Q: The target is the GT23 domain-containing protein from [Myrmecia] bisecta.

Target sequence: MPGQWVNLERRGLQKLWHPAPFLKQATAEVLREFQQKPAPHVAFHVRGGDKFAEDQRGKRMSTRPEHLVASFRAQYPSVQGGTCMLIGDDHKLLDQTAALVRQHLHCTVLRRGIEAGSKHEQAEFNGLPLEQRCAATHRLVVDLEVMAQAEYFVGSATSGMLFLVRSLRHAVYHKPPDTCVEASAVLS

Starting minibinder: NDLEFLKEVFETVESQEEVKEEFKDVDLDELEKKIEKLAEEKGSEKYRMALFILSLIKIVVYLP

A: All structures and effects described here are computed predictions, and real binding may differ.

Q: The first round tries Val13Asp + Leu56Val on the binder. Val13 makes a backbone hydrogen bond with target Lys15, and Leu56 rests against target Leu13, Leu16 and Trp17. What happens?

A: Predicted binding is much weaker, so the start remains the running best. No reliable pose emerges. Valine may be too short for that hydrophobic patch, though the new aspartate could also be responsible.

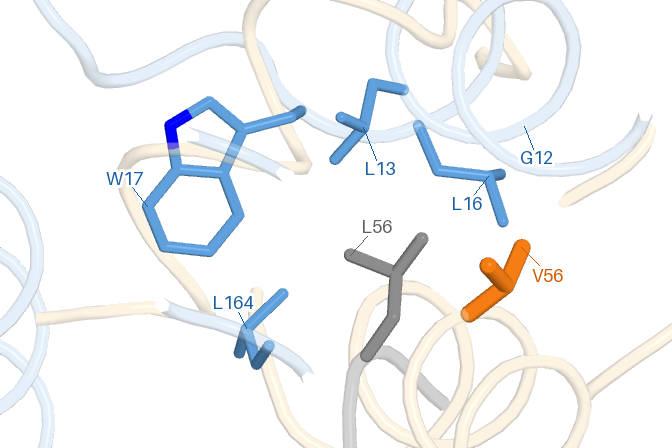
Leu56Val, overlaid on the earlier pose near target Leu13, Leu16 and Trp17, with the old side chain gray, the new one orange and target residues blue. Each close-up shows one of several predicted models, with close polar atoms joined by dashes; the text counts only contacts that most of the models share.

Q: Next is Lys7Phe + Phe10Tyr + Phe52Met. Lys7 touches target Trp5, Phe10 lies on target Leu8, Gly12 and Leu16, and Phe52 meets target Glu9, Leu13, Phe163, Leu164 and Ser167.

A: Predicted binding is much stronger, and this becomes the running best. Phe7 touches target Trp5 and Leu8, Tyr10 adds a hydrogen bond to the target's Leu8 backbone, and Met52 keeps target Phe163, Leu164 and Ser167. The added packing, the hydrogen bond and methionine's flexibility could each contribute.

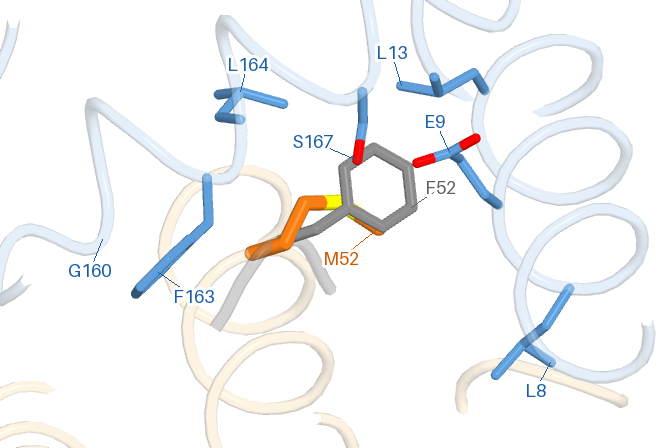
Phe52Met beside target Phe163, Leu164 and Ser167.

Q: What about Leu51Tyr + Ile53Ser + Ile59Phe + Val60Leu? Leu51 contacts target Phe163, Ile59 sits on target Trp17 and Leu140, Val60 grazes target Leu16, and Ile53 has no steady partner.

A: These edits are expected to hurt badly and are dropped. The binder has no dependable placement, perhaps because three larger side chains crowd the interface.

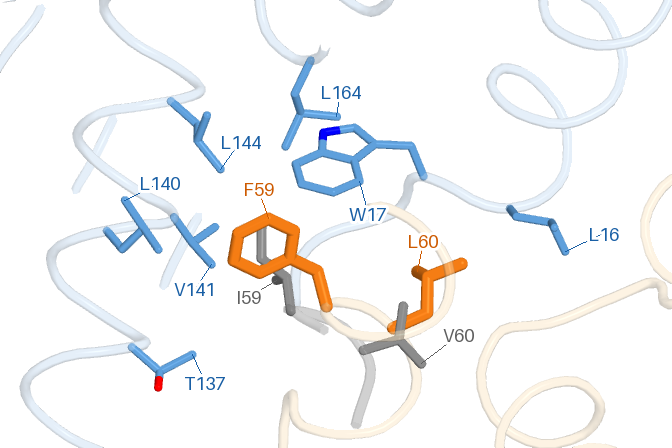
Ile59Phe + Val60Leu near target Leu16, Trp17 and Leu140.

Q: And Gln16Tyr + Ala39Val + Arg48Lys? Gln16 touches target Leu16 and hydrogen bonds to its backbone, while Ala39 has no regular contact. Arg48 lies on target Phe163, near Arg166, and forms a salt bridge with target Glu182.

A: Predicted binding is about the same, so the running best stays. Val39 reaches target Phe163, while Tyr16 and Lys48 reproduce the old contacts, which may explain why little changes.

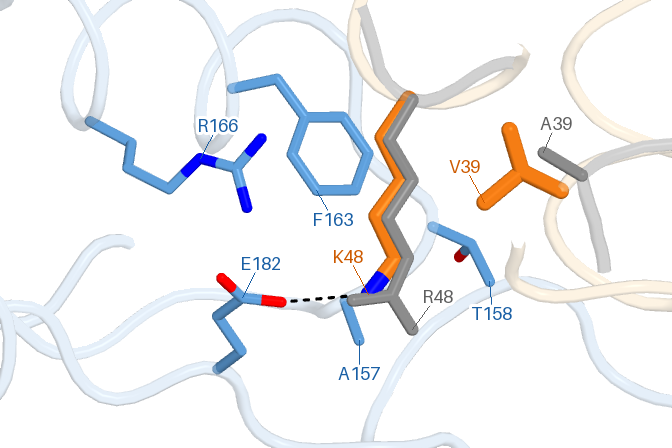
Arg48Lys + Ala39Val near target Thr158, Phe163 and Glu182.

Q: The next round pairs Ala39Val + Val61Met. Neither old residue consistently touches the target.

A: The pair is expected to help, and it joins the running best. Neither new side chain makes steady contact. Binder Leu51 and Ser55 now touch target Gly160, and Ser55 leaves target Leu164, but the contacts offer no clear explanation.

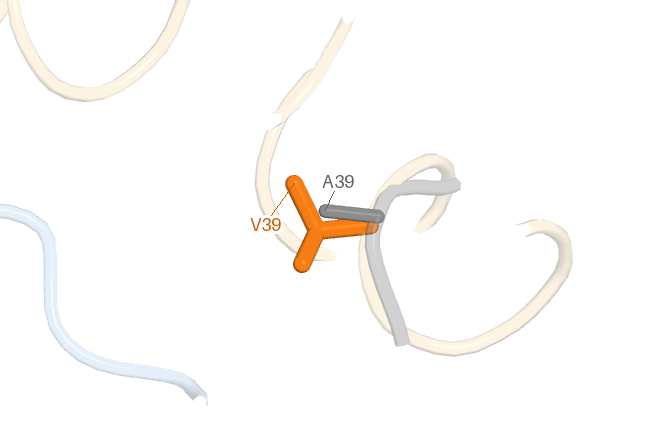
Ala39Val, with no target residue close enough to draw.

Q: How does Glu36Asp + Lys46Glu + Arg48Met fare? Glu36 forms salt bridges with target Lys51 and Arg60, Lys46 leans on target Trp5, and Arg48 pairs with target Glu182 beside Phe163.

A: Predicted binding is far weaker, and the edits are discarded. Asp36 scarcely reaches its former partners, Glu46 still touches target Trp5, and Met48 meets target Thr158 and Phe163 but cannot pair with Glu182. Binder Glu45 also loses target Arg166. The broken charge pairs are a likely cause.

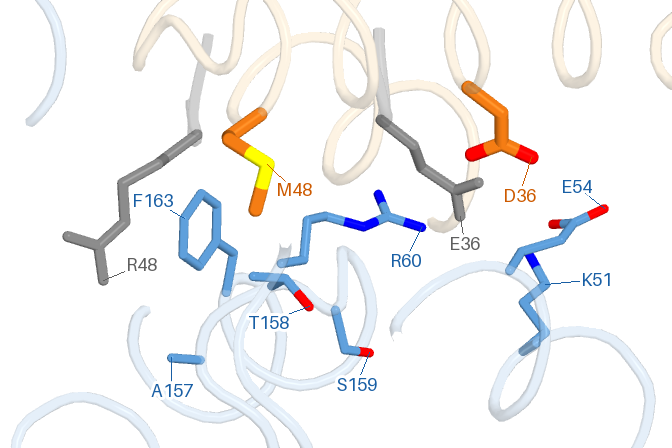
Arg48Met + Glu36Asp near target Lys51, Arg60 and Phe163.

Q: Now consider Glu11Gln + Glu36Gln + Ile59Leu + Pro64Leu. Glu11 touches target Leu8, Glu36 has those two salt bridges, Ile59 contacts target Trp17 and Leu140, and Pro64 meets target Cys134.

A: This set is expected to hurt greatly and is left behind. Gln11 and Leu59 keep their partners, and Leu64 moves to target Trp17. Gln36 trades its salt bridges for a hydrogen bond to the target's Thr158 backbone. That lost charge may matter, as may binder Tyr62 leaving target Phe125.

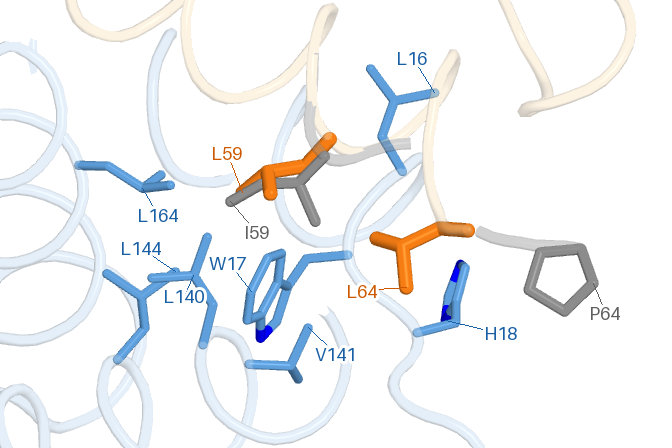
Ile59Leu + Pro64Leu near target Trp17 and Leu140.

Q: What does Thr12Glu + Ser55Met do? Thr12 has no stable contact, and Ser55 sits against target Gly160.

A: Predicted binding becomes much weaker, with no trustworthy pose, so neither edit is kept. Glycine allows a helix to approach closely, and methionine may be too bulky for that gap, although its effect is not isolated.

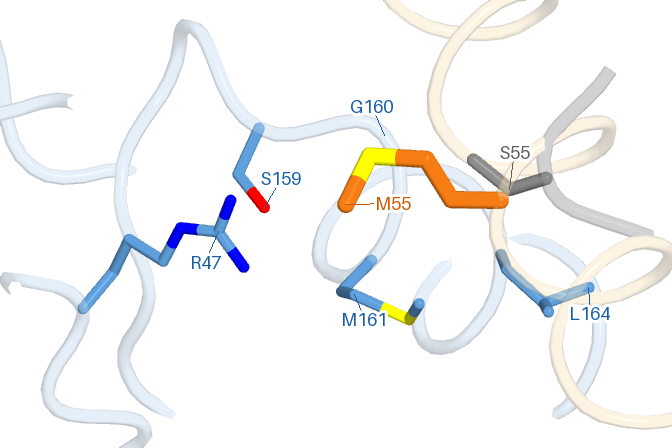
Ser55Met, overlaid on the earlier pose near target Gly160, Met161 and Leu164.

Q: Then comes Glu30Lys + Ser44Asp + Arg48Lys + Leu54Val. Of these, only Arg48 steadily contacts the target, at Phe163 and Glu182, close to Arg166.

A: Predicted binding is stronger, making this the running best. Lys48 preserves those contacts, and the other three new residues have no steady partners. Binder Glu36 gains a salt bridge with target Arg47, and binder Val39 and Glu40 reach target Thr158, while binder Phe7 leaves target Trp5. The gain may be indirect, since Arg48Lys also belonged to a neutral set.

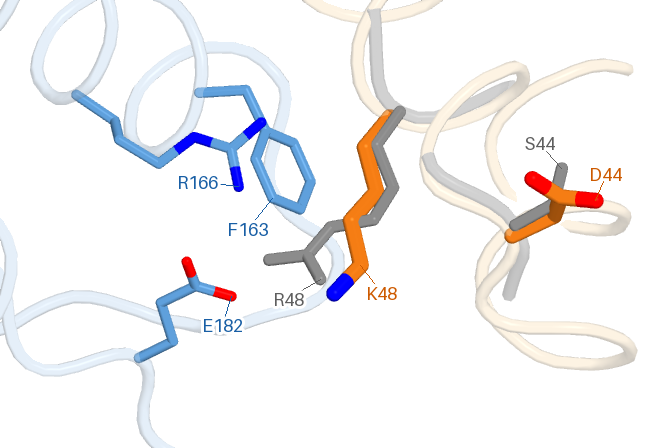
Arg48Lys + Ser44Asp, with target Phe163, Arg166 and Glu182.

Q: What follows from Val19Tyr + Glu40Thr? Val19 touches target Leu16, while Glu40 contacts target Thr158 and forms a salt bridge with target Arg60.

A: The pair is expected to hurt considerably and is set aside. Tyr19 still meets target Leu16, but Thr40 has no lasting contact, the pose shifts, and binder Tyr10 loses its hydrogen bond. Removing a charged anchor or adding a bulky ring could displace the binder.

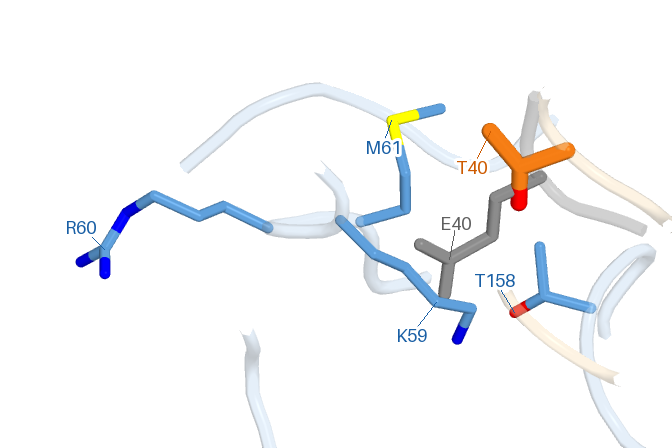
Glu40Thr near target Arg60 and Thr158.

Q: Take Tyr10Leu + Val39His + Glu40Gln + Leu63Asn. Tyr10 covers target Leu8, Gly12 and Leu16 and donates its hydrogen bond. Val39 touches target Thr158 and Phe163, Glu40 pairs with target Arg60, and Leu63 brushes target Thr137, His138 and Val141.

A: Predicted binding is weaker, so the running best holds. Leu10 loses target Leu16 and the bond to Leu8, though it gains a backbone bond with target Lys15. His39 keeps only target Phe163, Gln40 hydrogen bonds to target Arg60 without a charge pair, and Asn63 stays peripheral. Several modest losses may add up.

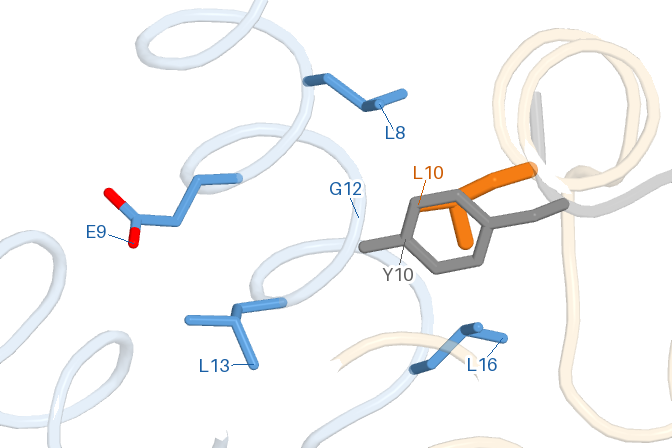
Tyr10Leu beside target Leu8, Gly12 and Leu16.

Q: How about Lys48Phe + Leu56Trp + Tyr62Leu + Pro64Thr? Lys48 contacts target Phe163 and Glu182, and Leu56 sits among target Leu13, Leu16, Trp17 and Leu164. Tyr62 rests on target Phe125, Arg133 and Thr137, and Pro64 skims target His138.

A: Much weaker predicted binding rules this set out. Without a credible pose the cause is uncertain, but tryptophan may overfill leucine's site, and phenylalanine cannot replace lysine's charge.

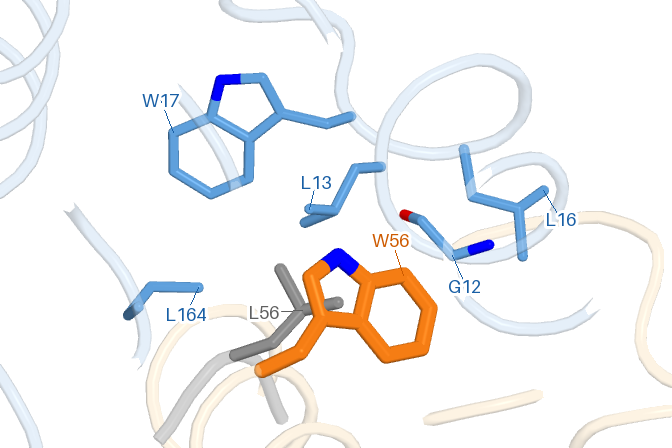
Leu56Trp among target Leu13, Leu16, Trp17 and Leu164.

Q: Another round tries Glu11Tyr + Met52Asn + Leu56Phe. Glu11 lightly touches target Leu8, Arg11 and Lys15, Met52 lies on target Phe163, Leu164 and Ser167, and Leu56 occupies its hydrophobic patch.

A: These are expected to hurt severely and are not retained. No convincing pose is found. Asparagine puts a polar group against a largely greasy surface, and binder position 56 may need leucine's size, since smaller and larger replacements all appear in much poorer designs.

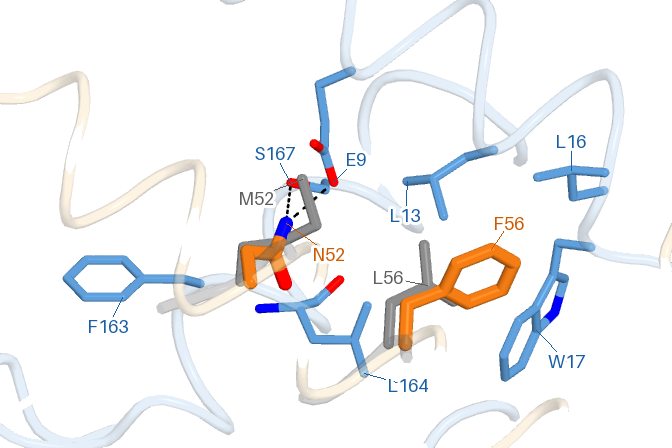
Leu56Phe + Met52Asn near target Leu13, Trp17, Phe163 and Leu164.

Q: What happens with Asp29Asn + Ile59Ser? Asp29 touches target Gln122 and hydrogen bonds to target Asn126, while Ile59 lies against target Trp17 and Leu140.

A: The running best is kept, because predicted binding is weaker. Asn29 has no steady partner, and Ser59 only grazes the surrounding target residues. Both the lost hydrogen bond and the reduced hydrophobic packing probably count.

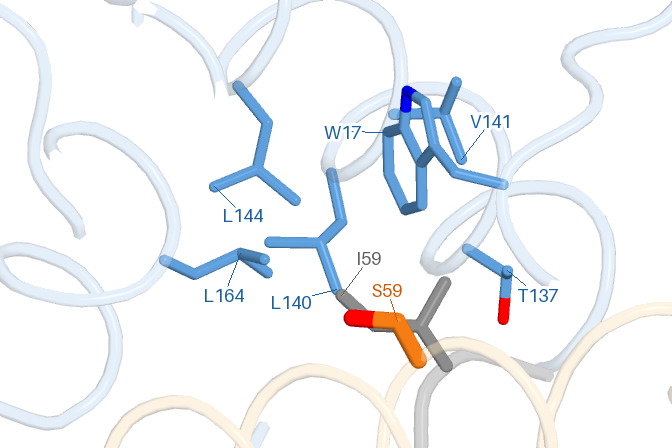
Ile59Ser near target Trp17, Leu140 and Leu144.

Q: And Met52Gln + Lys58Gly? Met52 contacts target Phe163, Leu164 and Ser167, whereas Lys58 hardly reaches target Gln122.

A: Predicted binding is far weaker, the placement is unresolved, and both edits are dropped. Glutamine is about methionine's length but polar, suggesting, as with asparagine, that this site prefers a hydrophobic residue. Glycine could also destabilize the binder's helix.

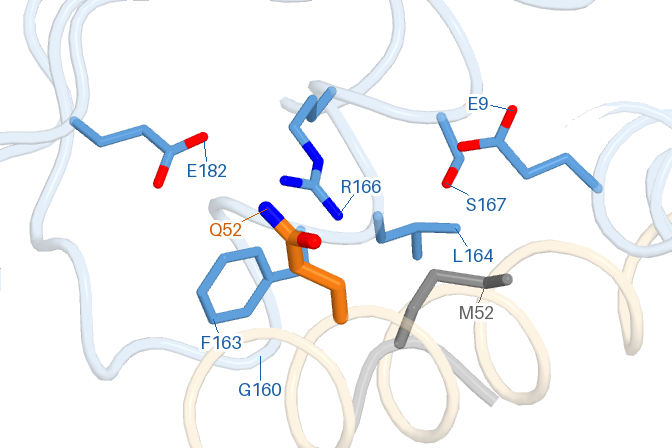
Met52Gln, overlaid on the earlier pose near target Phe163, Leu164 and Ser167.

Q: Next comes Glu45Lys + Leu63Val. Glu45 touches target Trp5 and forms a salt bridge with target Arg166, while Leu63 brushes target Thr137, His138 and Val141.

A: The pair is expected to hurt a great deal and is not adopted. Val63 remains marginal. Lys45 keeps target Trp5 but loses the salt bridge, and binder Lys48 loses its own with target Glu182. Reversing the charge beside target Arg166 plausibly disrupts both pairs.

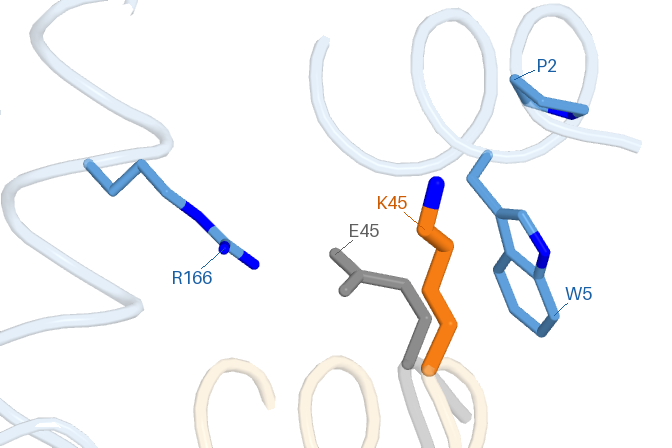
Glu45Lys near target Trp5 and Arg166.

Q: What of Asp29Gln + Glu40Thr + Lys48Leu + Leu51Thr? Asp29 contacts target Gln122 and Asn126, Glu40 and Lys48 pair with target Arg60 and Glu182 respectively, and Leu51 touches target Gly160 and Phe163.

A: Predicted binding is much weaker, leaving the running best in place. No reliable pose remains to inspect, but giving up two salt bridges and a hydrophobic side chain together is a plausible cause.

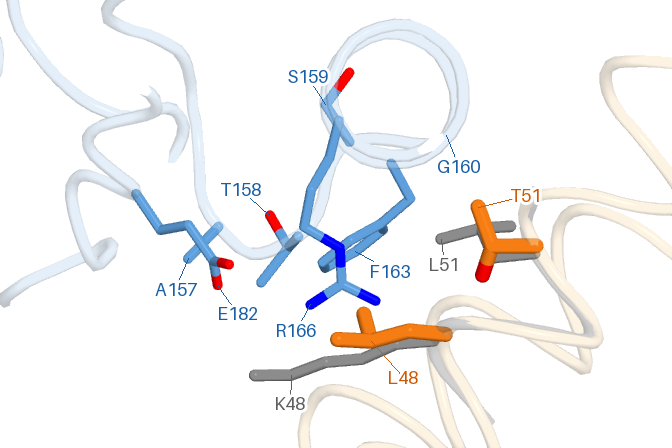
Lys48Leu + Leu51Thr, overlaid on the earlier pose near target Gly160, Phe163 and Glu182.

Q: How does Phe7Ile + Glu36Ile + Ile53Thr + Tyr62Val do? Phe7 touches target Leu8, which Ile53 just grazes. Glu36 pairs with target Arg47, and Tyr62 covers target Phe125, Arg133 and Thr137.

A: The set is expected to hurt and is discarded. Ile7 switches to target Trp5, Thr53 stays marginal, Ile36 loses the salt bridge, and Val62 no longer reaches target Arg133. Binder Asp29 also loses its contacts, so the cost is probably shared.

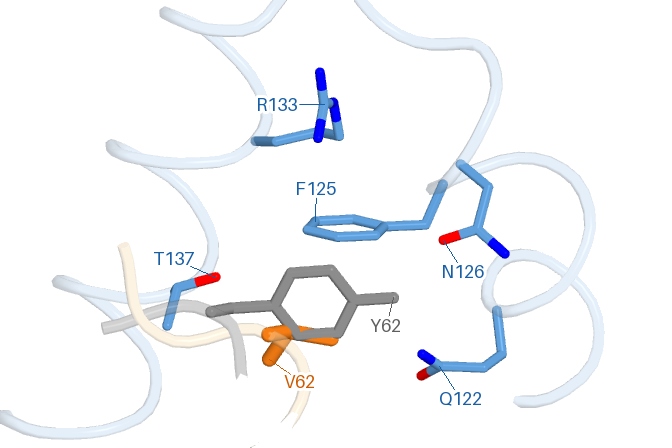
Tyr62Val near target Phe125, Arg133 and Thr137.

Q: Which design is best overall?

A: The one from round nine, carrying Lys7Phe + Phe10Tyr + Glu30Lys + Ala39Val + Ser44Asp + Arg48Lys + Phe52Met + Leu54Val + Val61Met. Its interface is confidently modelled, and its predicted binding is much stronger than the start's.

Its sequence is: NDLEFLFEVYETVESQEEVKEEFKDVDLDKLEKKIEKLVEEKGDEKYKMALMIVSLIKIVMYLP

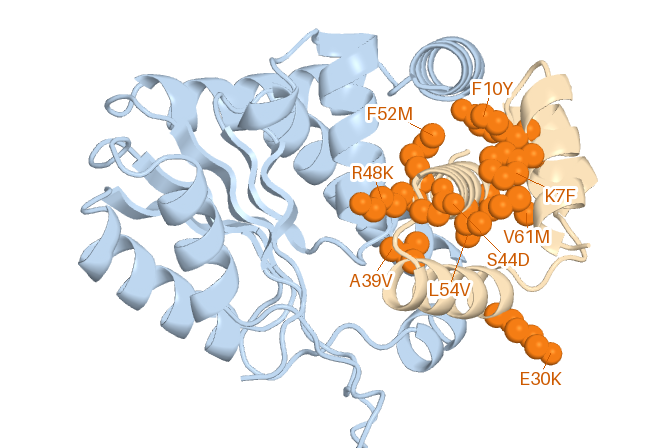
The final complex, with the target pale blue, the binder pale orange and side chains changed from the start as orange spheres.

Q: What does this target want from a binder?

A: The predictions favor a closely fitted hydrophobic face on the binder's fourth helix. Binder Leu51 and Met52 meet target Phe163, Leu56 and Ile59 flank target Trp17, and small Ser55 faces target Gly160. Aromatic residues suit the edges, with binder Phe7 and Tyr10 on target Leu8 and binder Tyr62 on target Phe125.

Around that face, they favor binder glutamates at 36, 40 and 45, opposite target Arg47, Arg60 and Arg166. Binder position 48 suits lysine or arginine, opposite target Glu182, and binder Asp29 supplies a hydrogen bond to target Asn126.

They disfavor removing or reversing those charges, polar residues at binder positions 52 and 59, bulk at 55, and resizing Leu56. Because every round combines edits, each single-position preference remains an inference.